# Shaping a nanobody against an actinomycete carrier domain

The starting design is a nanobody modelled against a largely helical face of a carrier domain-containing protein from Actinomycetes.

Target sequence: MPDTQPTPLDLEDLRRTIAEVFCVDPGEVTDETRFVEDLGGDSLLALEVIVALEKKYTVRFAESDVRALTTLPRTYDVLADKLGAHG

Starting nanobody: QVQLQESGGGLVQAGGSLRLSCAASGNTFGIDAYGWYRQAPGKEREFVAGISRVSTRYADSVKGRFTISRDNAKNTVYLQMNSLKPEDTAVYYCAALDTYTRSLYWGQGTQVTVSS

A model of the two together, with the target as the first chain:
């Protein structure tokens, strides 16, 4: 009786998660918003995003994945690869 | 290429204090942020505290009781845990982010047990 399912990847749910880590309104996390440059993020917030997303979606990020966690759409693409039939 | 080793855990009575250490070794030049996470039996791992060169952050449940700090000369981060409660009982894990290599490292964990 499996009742453990991976969290579905949903763009708005991802936006809310990122906004929670950065302590900003989800509306501030636009497609063009750069996490470090535009939200005042630093390496601590980068760490927290990585750990939060690994936990939420039950994934592990490689070095190349972490490099791409810079905007909402790029983060979505990385998660889609990790969770789907990609690669 | 980075190893993290936690220490300082143990058994302590409620209201007591412990100081956890996380020593980083290996190629540590790019490590810029550390975090403490904990996992109690039957629960998910949760954020406790984090530190970078410019900021610190704490989970609401530990704010005012725990203090994170770092000693860059020793490549070590600390978690001072005061006013401990039985609810703080968990395995505590150190995490580090190397922003140069973009790698996330985890330690093996240290047990903290708070008895009433």
């Amino acid at each position: 009786m499996p009742d453990t399912q991976p969290t579905p990847l949903d763009l708005e749910d991802l936006r809310r998660t990122i906004a929670e880590v950065f302590c900003v309104d989800p509306g501030e996390v636009t497609d063009e918003t750069r996490f470090v440059e535009d939200l005042g993020g630093d390496s601590l917030l980068a760490l927290e995003v990585i750990v939060a997303l690994e936990k939420k979606y039950t994934v592990r990020f490689a070095e190349s994945d972490v490099r791409a966690l810079t905007t909402l759409p790029r983060t979505y693409d990385v998660l889609a690869d990790k969770l789907g039939a990609h690669g | 290429q980075v190893q993290l080793q936690e220490s300082g855990g143990g058994l302590v009575q409620a209201g007591g204090s412990l100081r956890l250490s996380c020593a980083a070794s290996g190629n540590t030049f790019g490590i810029d942020a550390y975090g403490w996470y904990r996992q109690a039996p039957g629960k998910e791992r949760e954020f406790v505290a984090g530190i970078s060169r410019v900021s610190t952050r704490y989970a609401d449940s530990v704010k005012g009781r725990f203090t994170i700090s770092r000693d860059n000369a020793k490549n070590t981060v600390y978690l001072q845990m005061n006013s401990l409660k039985p609810e703080d009982t968990a395995v505590y894990y150190c995490a580090a982010l190397d922003t140069y290599t973009r790698s996330l490292y985890w330690g093996q964990g240290t047990q903290v047990t708070v008895s009433s």

Nothing here has been made or tested; structures and binding effects alike are computed. Numbering runs sequentially along each chain, not by an antibody scheme.

The binder's CDR2 loop meets target D42, L44 and E48, while CDR1 lies against target S43 and L47. CDR3 covers a nonpolar patch around target I50 and reaches target V66 and R67. In the framework, Y37 and W106 rest on target V51, and E44 forms a salt bridge with target K55.

Each candidate modifies the running best, initially this design.

## S52R + A95G

Binder S52 hydrogen-bonds to target D42 and rests against target L44; binder A95 grazes target L47. This pair greatly weakens predicted affinity. No reliable bound structure emerges. Arginine may be too large for the serine's place, though the glycine could also be responsible.

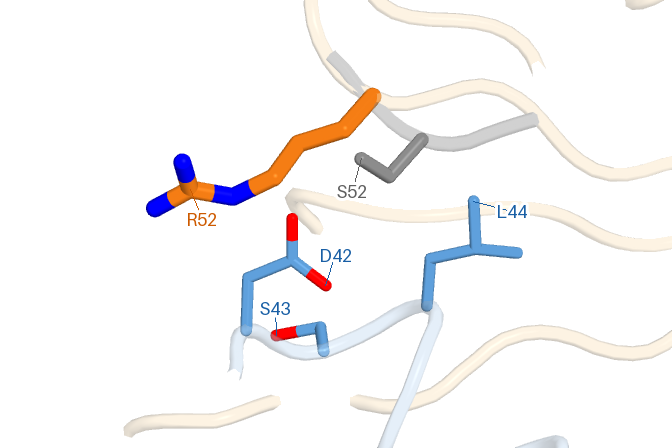
S52R beside target D42, S43 and L44, with the old side chain gray, the new one orange and target residues blue. Only one of the repeated predictions is pictured each time, with dashes for its possible hydrogen bonds; the text goes by what most predictions agree on, which may be fewer bonds.

## Y34I + G35L

Binder Y34 lightly touches target L44 and L47, and binder G35 brushes that same L47. Given these replacements, the binder is expected to bind worse. Its placement becomes uncertain. Leucine may crowd a spot where glycine fits, or losing the aromatic ring may unsettle CDR1.

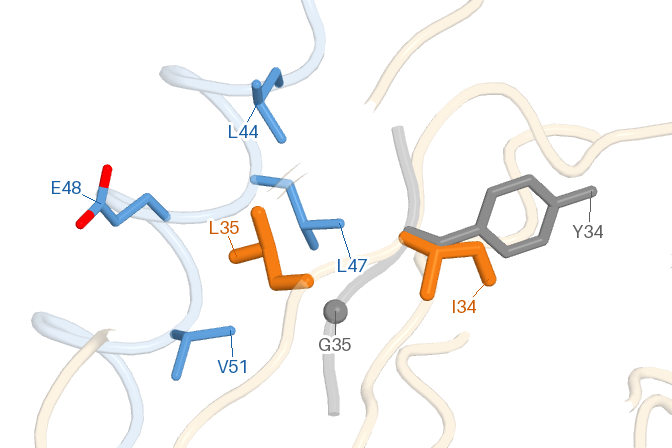
Y34I + G35L with target L44, L47, E48 and V51.

## G50R + L97V

Binder G50 just reaches target L44, whereas binder L97 nestles against target A46, L47 and I50. With both replaced, the complex is predicted to form far less readily. There are no dependable new contacts to inspect. Valine may fall short of the patch, and arginine may force bulk and charge against a nonpolar surface.

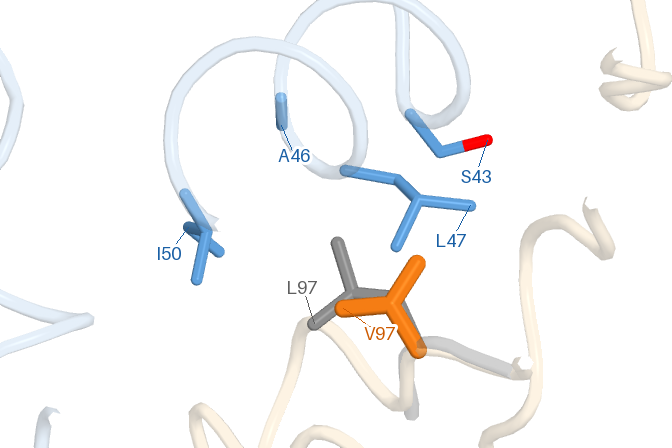
L97V, laid onto the earlier design's pose, with target S43, A46, L47 and I50.

## L97I + R102N

Binder L97 changes again, now alongside R102, which lies against target V66 and R67. The predicted binding outlook is negative. The candidate finds no convincing position on the target. Isoleucine branches nearer the backbone than leucine and may fit the patch poorly, but its effect cannot be separated from the asparagine's.

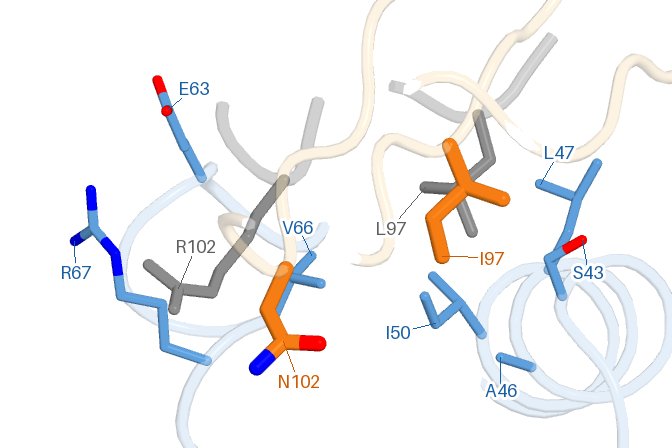
L97I + R102N with target S43, A46, L47, I50, E63, V66 and R67.

## D32H

Binder D32 touches target S43 and hydrogen-bonds to it. Computed affinity after D32H stands far below that of the running best. The bound arrangement is unresolved, but a bulkier, mostly neutral ring seems a poor substitute for this small carboxylate.

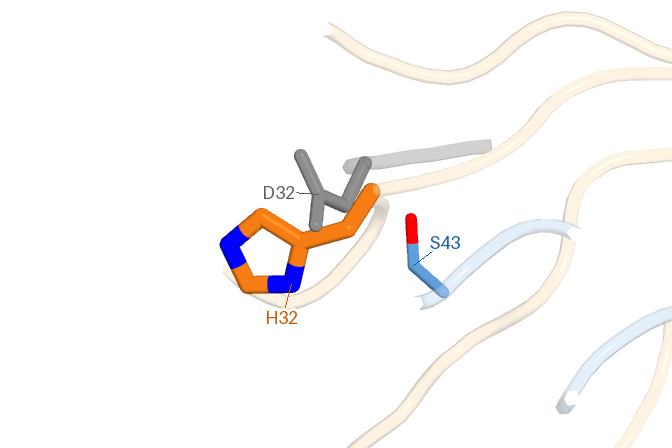
D32H, laid onto the earlier design's pose, beside target S43.

## S55R + T101L

Binder S55 hydrogen-bonds to target D42, and binder T101 skims target E63. This pair improves predicted affinity, and the candidate becomes the running best.

R55 lies along target D42, forms a salt bridge with it and hydrogen-bonds to the backbone of target G40. L101 remains peripheral. Binder A33, Y37 and R102 gain contacts with target L44, L47 and E63 respectively, while binder R45 loses a backbone hydrogen bond to target K55. A long cation reaching an acidic loop is a plausible explanation, although both replacements arrive together.

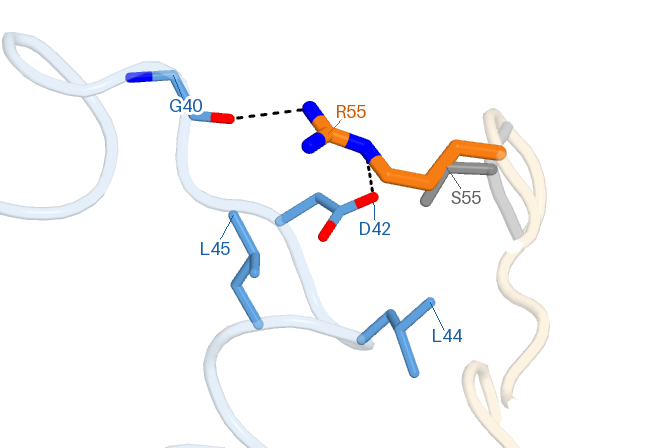
S55R with target G40, D42, L44 and L45.

## R57K

Binder R57 leans on target L44 and E48, forming a salt bridge with the latter. With lysine there, the binder is expected to bind worse.

K57 keeps the salt bridge but leaves target L44. Binder Y37, F47 and R55 also lose their packing against target L47, E48 and D42 respectively. Charge alone appears insufficient; arginine's reach and broad tip may help seat the interface.

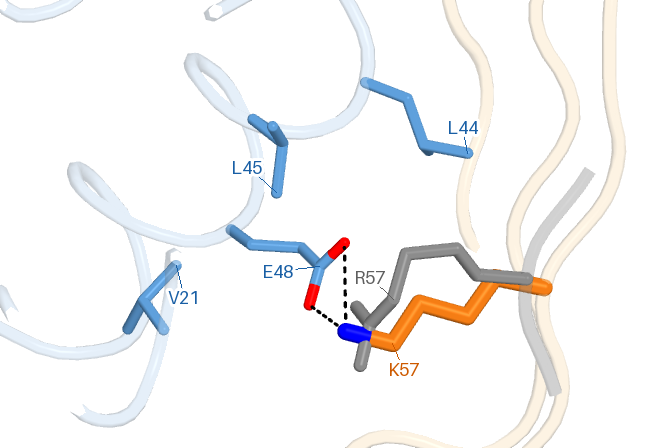
R57K with target V21, L44, L45 and E48.

## R102G

Binder R102 contacts target E63, V66 and R67, bringing two arginines close together. After R102G, the complex is predicted to form more readily, so glycine is carried forward.

G102 hardly meets the target. Binder S103 gains a hydrogen bond to target E63, though binder L104 loses contact with target L47. Relief of charge repulsion, perhaps with added loop flexibility, probably outweighs the lost packing.

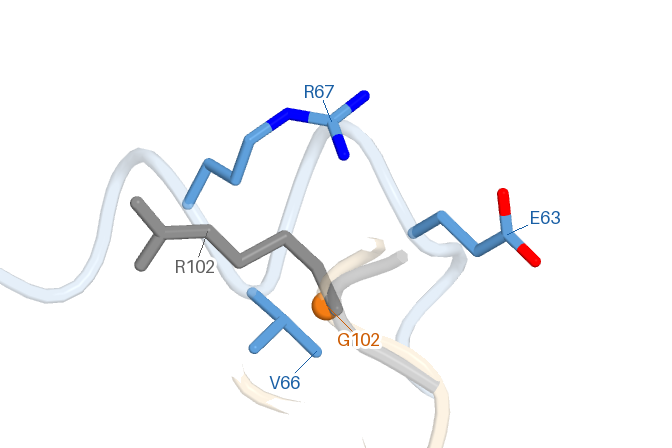
R102G with target E63, V66 and R67.

## V54P + L97M

Binder V54 rests on target D42, and binder L97 covers target A46, L47 and I50. The computed outlook for binding is negative.

P54 only grazes target D42, and M97 no longer meets target A46. Binder L104 regains target L47, but binder R55, R57 and T99 each lose some packing. Proline may constrain CDR2, or unbranched methionine may fill the patch less snugly.

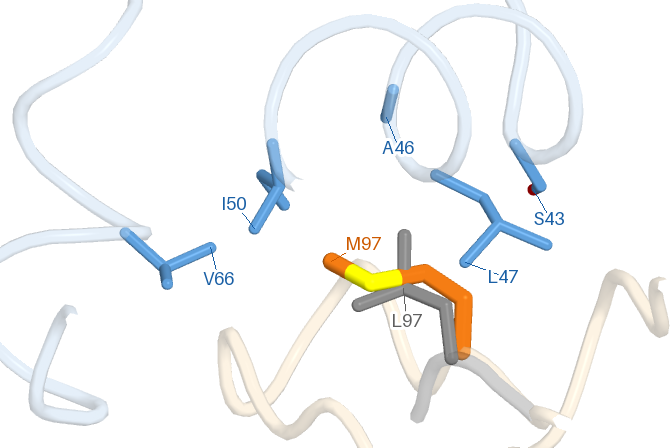
L97M with target S43, A46, L47, I50 and V66.

## I51V + L97H

Binder I51 has only marginal contact with target L44, while binder L97 occupies the nonpolar patch. Predicted affinity after these replacements falls far below that of the running best. No trustworthy complex results. Polar histidine on a greasy surface is the likelier cause, though it is not tried alone.

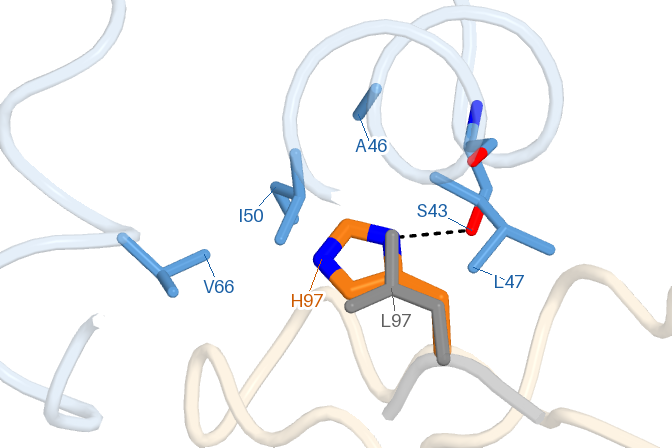
L97H with target S43, A46, L47, I50 and V66.

## V54R + L101K

Binder V54 sits against target D42, and binder L101 brushes target E63. Together these replacements improve modelled affinity, and both join the running best.

R54 keeps the contact with target D42 and adds a hydrogen bond to the backbone of target G40. K101 still scarcely reaches target E63. Each puts positive charge near an acidic residue, so either could contribute.

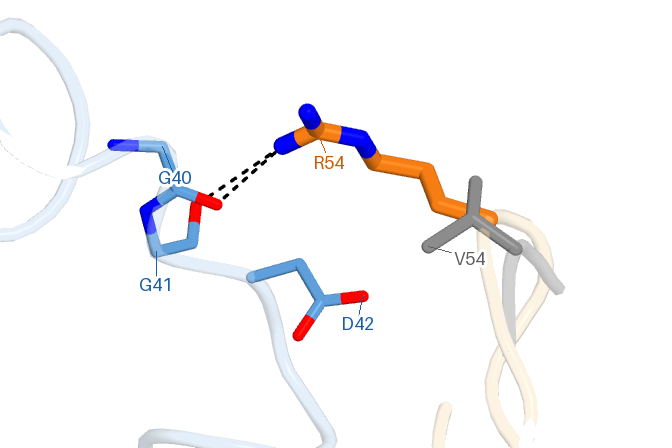
V54R with target G40, G41 and D42.

## R55S

Binder R55 now touches target D42 and L44, with a salt bridge to the aspartate and a hydrogen bond to the target's G40 backbone. Given its original serine, the binder is predicted to bind worse. S55 offers only a hydrogen bond to target D42. This reversion isolates the arginine and suggests that its reach and charge matter.

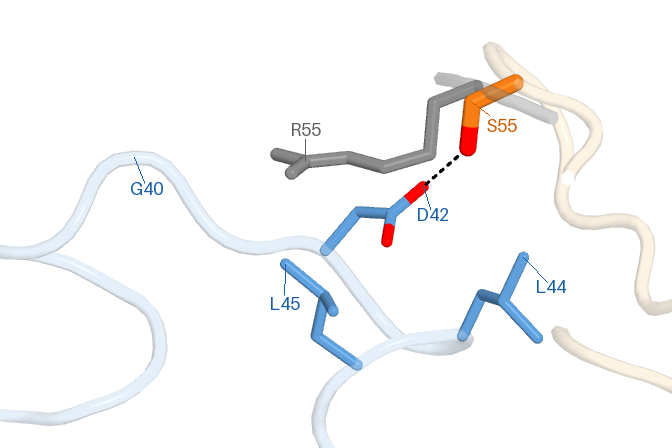
R55S with target G40, D42, L44 and L45.

## R55Y

Tyrosine replaces the same binder arginine, which spans target G40, D42 and L44. The complex is expected to form less readily. Y55 lies against target D42 without a salt bridge or hydrogen bond, so bulk alone seems inadequate.

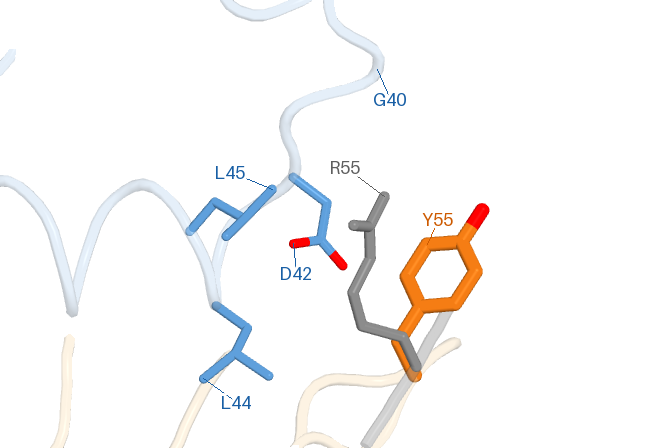
R55Y with target G40, D42, L44 and L45.

## D32H in a changed background

In the running best, binder D32 makes a backbone hydrogen bond with target S43. The predicted binding outlook for histidine is negative. H32 preserves that bond, and binder A33 gains contact with target L47, so the contacts do not explain the decline.

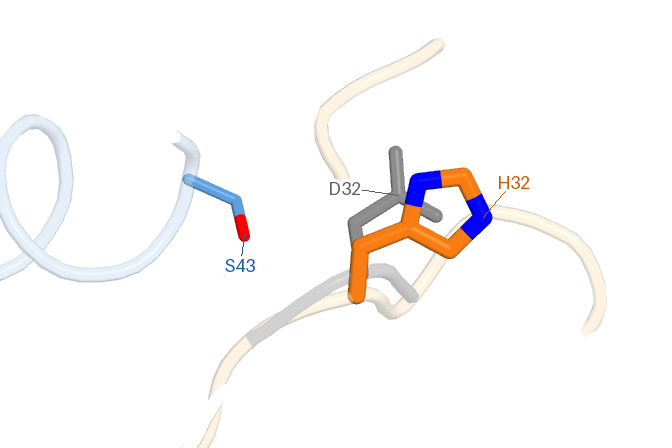
D32H beside target S43.

## R55E + L104T

Binder R55 engages target G40, D42 and L44, while binder L104 rests on target V51. Computed affinity after this pair stands far below that of the running best.

E55 places negative charge beside target D42. T104 meets target I50 and hydrogen-bonds to target R60, while binder D32, A33 and Y37 lose contacts with target S43, L44 and L47 respectively. Repulsion fits the other results at position 55, although the threonine may share the blame.

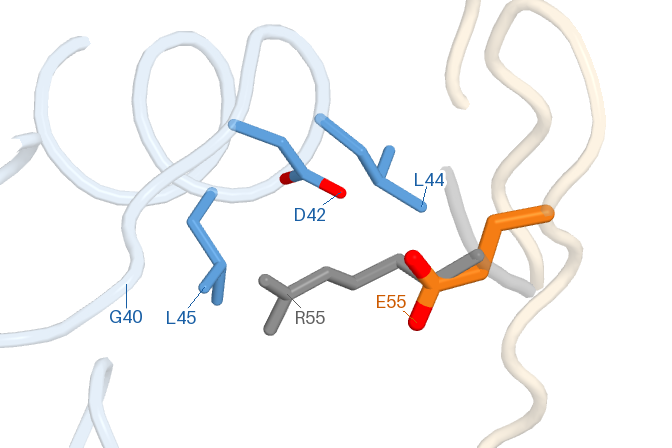
R55E with target G40, D42, L44 and L45.

## A33I

Binder A33 tucks against target S43 and L44. Replacing it with isoleucine greatly weakens predicted affinity. The binder can no longer be placed reliably, perhaps because this spot has room for little more than a methyl group.

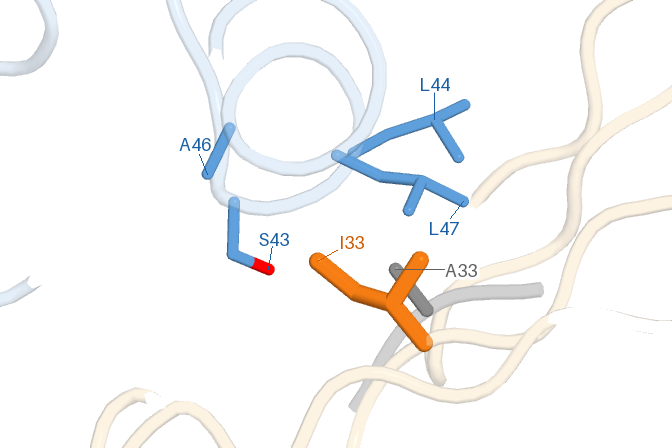
A33I with target S43, L44, A46 and L47.

## The resulting design

The overall best carries V54R + S55R + T101K + R102G. It is predicted to bind far better than the start, with moderate confidence in the modelled interface.

Final sequence: QVQLQESGGGLVQAGGSLRLSCAASGNTFGIDAYGWYRQAPGKEREFVAGISRRRTRYADSVKGRFTISRDNAKNTVYLQMNSLKPEDTAVYYCAALDTYKGSLYWGQGTQVTVSS

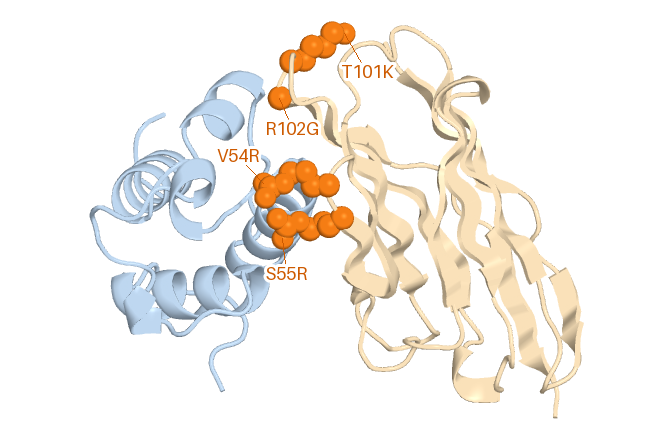
The whole final complex, with the target pale blue, the binder pale orange and side chains that differ from the start as orange spheres.

## What this target wants

The predictions favor arginines in CDR2: binder R55 at the target's G40–D42 loop, and binder R57 across target L44 and E48. Binder R54 and K101 are favored as a pair. Near target R67, glycine is preferred to arginine at binder position 102.

The nonpolar contacts rest on binder L97 against target A46, L47 and I50, with binder Y37, L104 and W106 around target V51. Leucine looks safest at 97, although every alternative comes with a second replacement. Beside target S43, the predictions favor keeping binder D32 and a small A33.

They disfavor serine, tyrosine or an acid at binder position 55, lysine at 57 and histidine at 32. On the weaker evidence of paired replacements, they also argue against added bulk at binder positions 35, 50 and 52.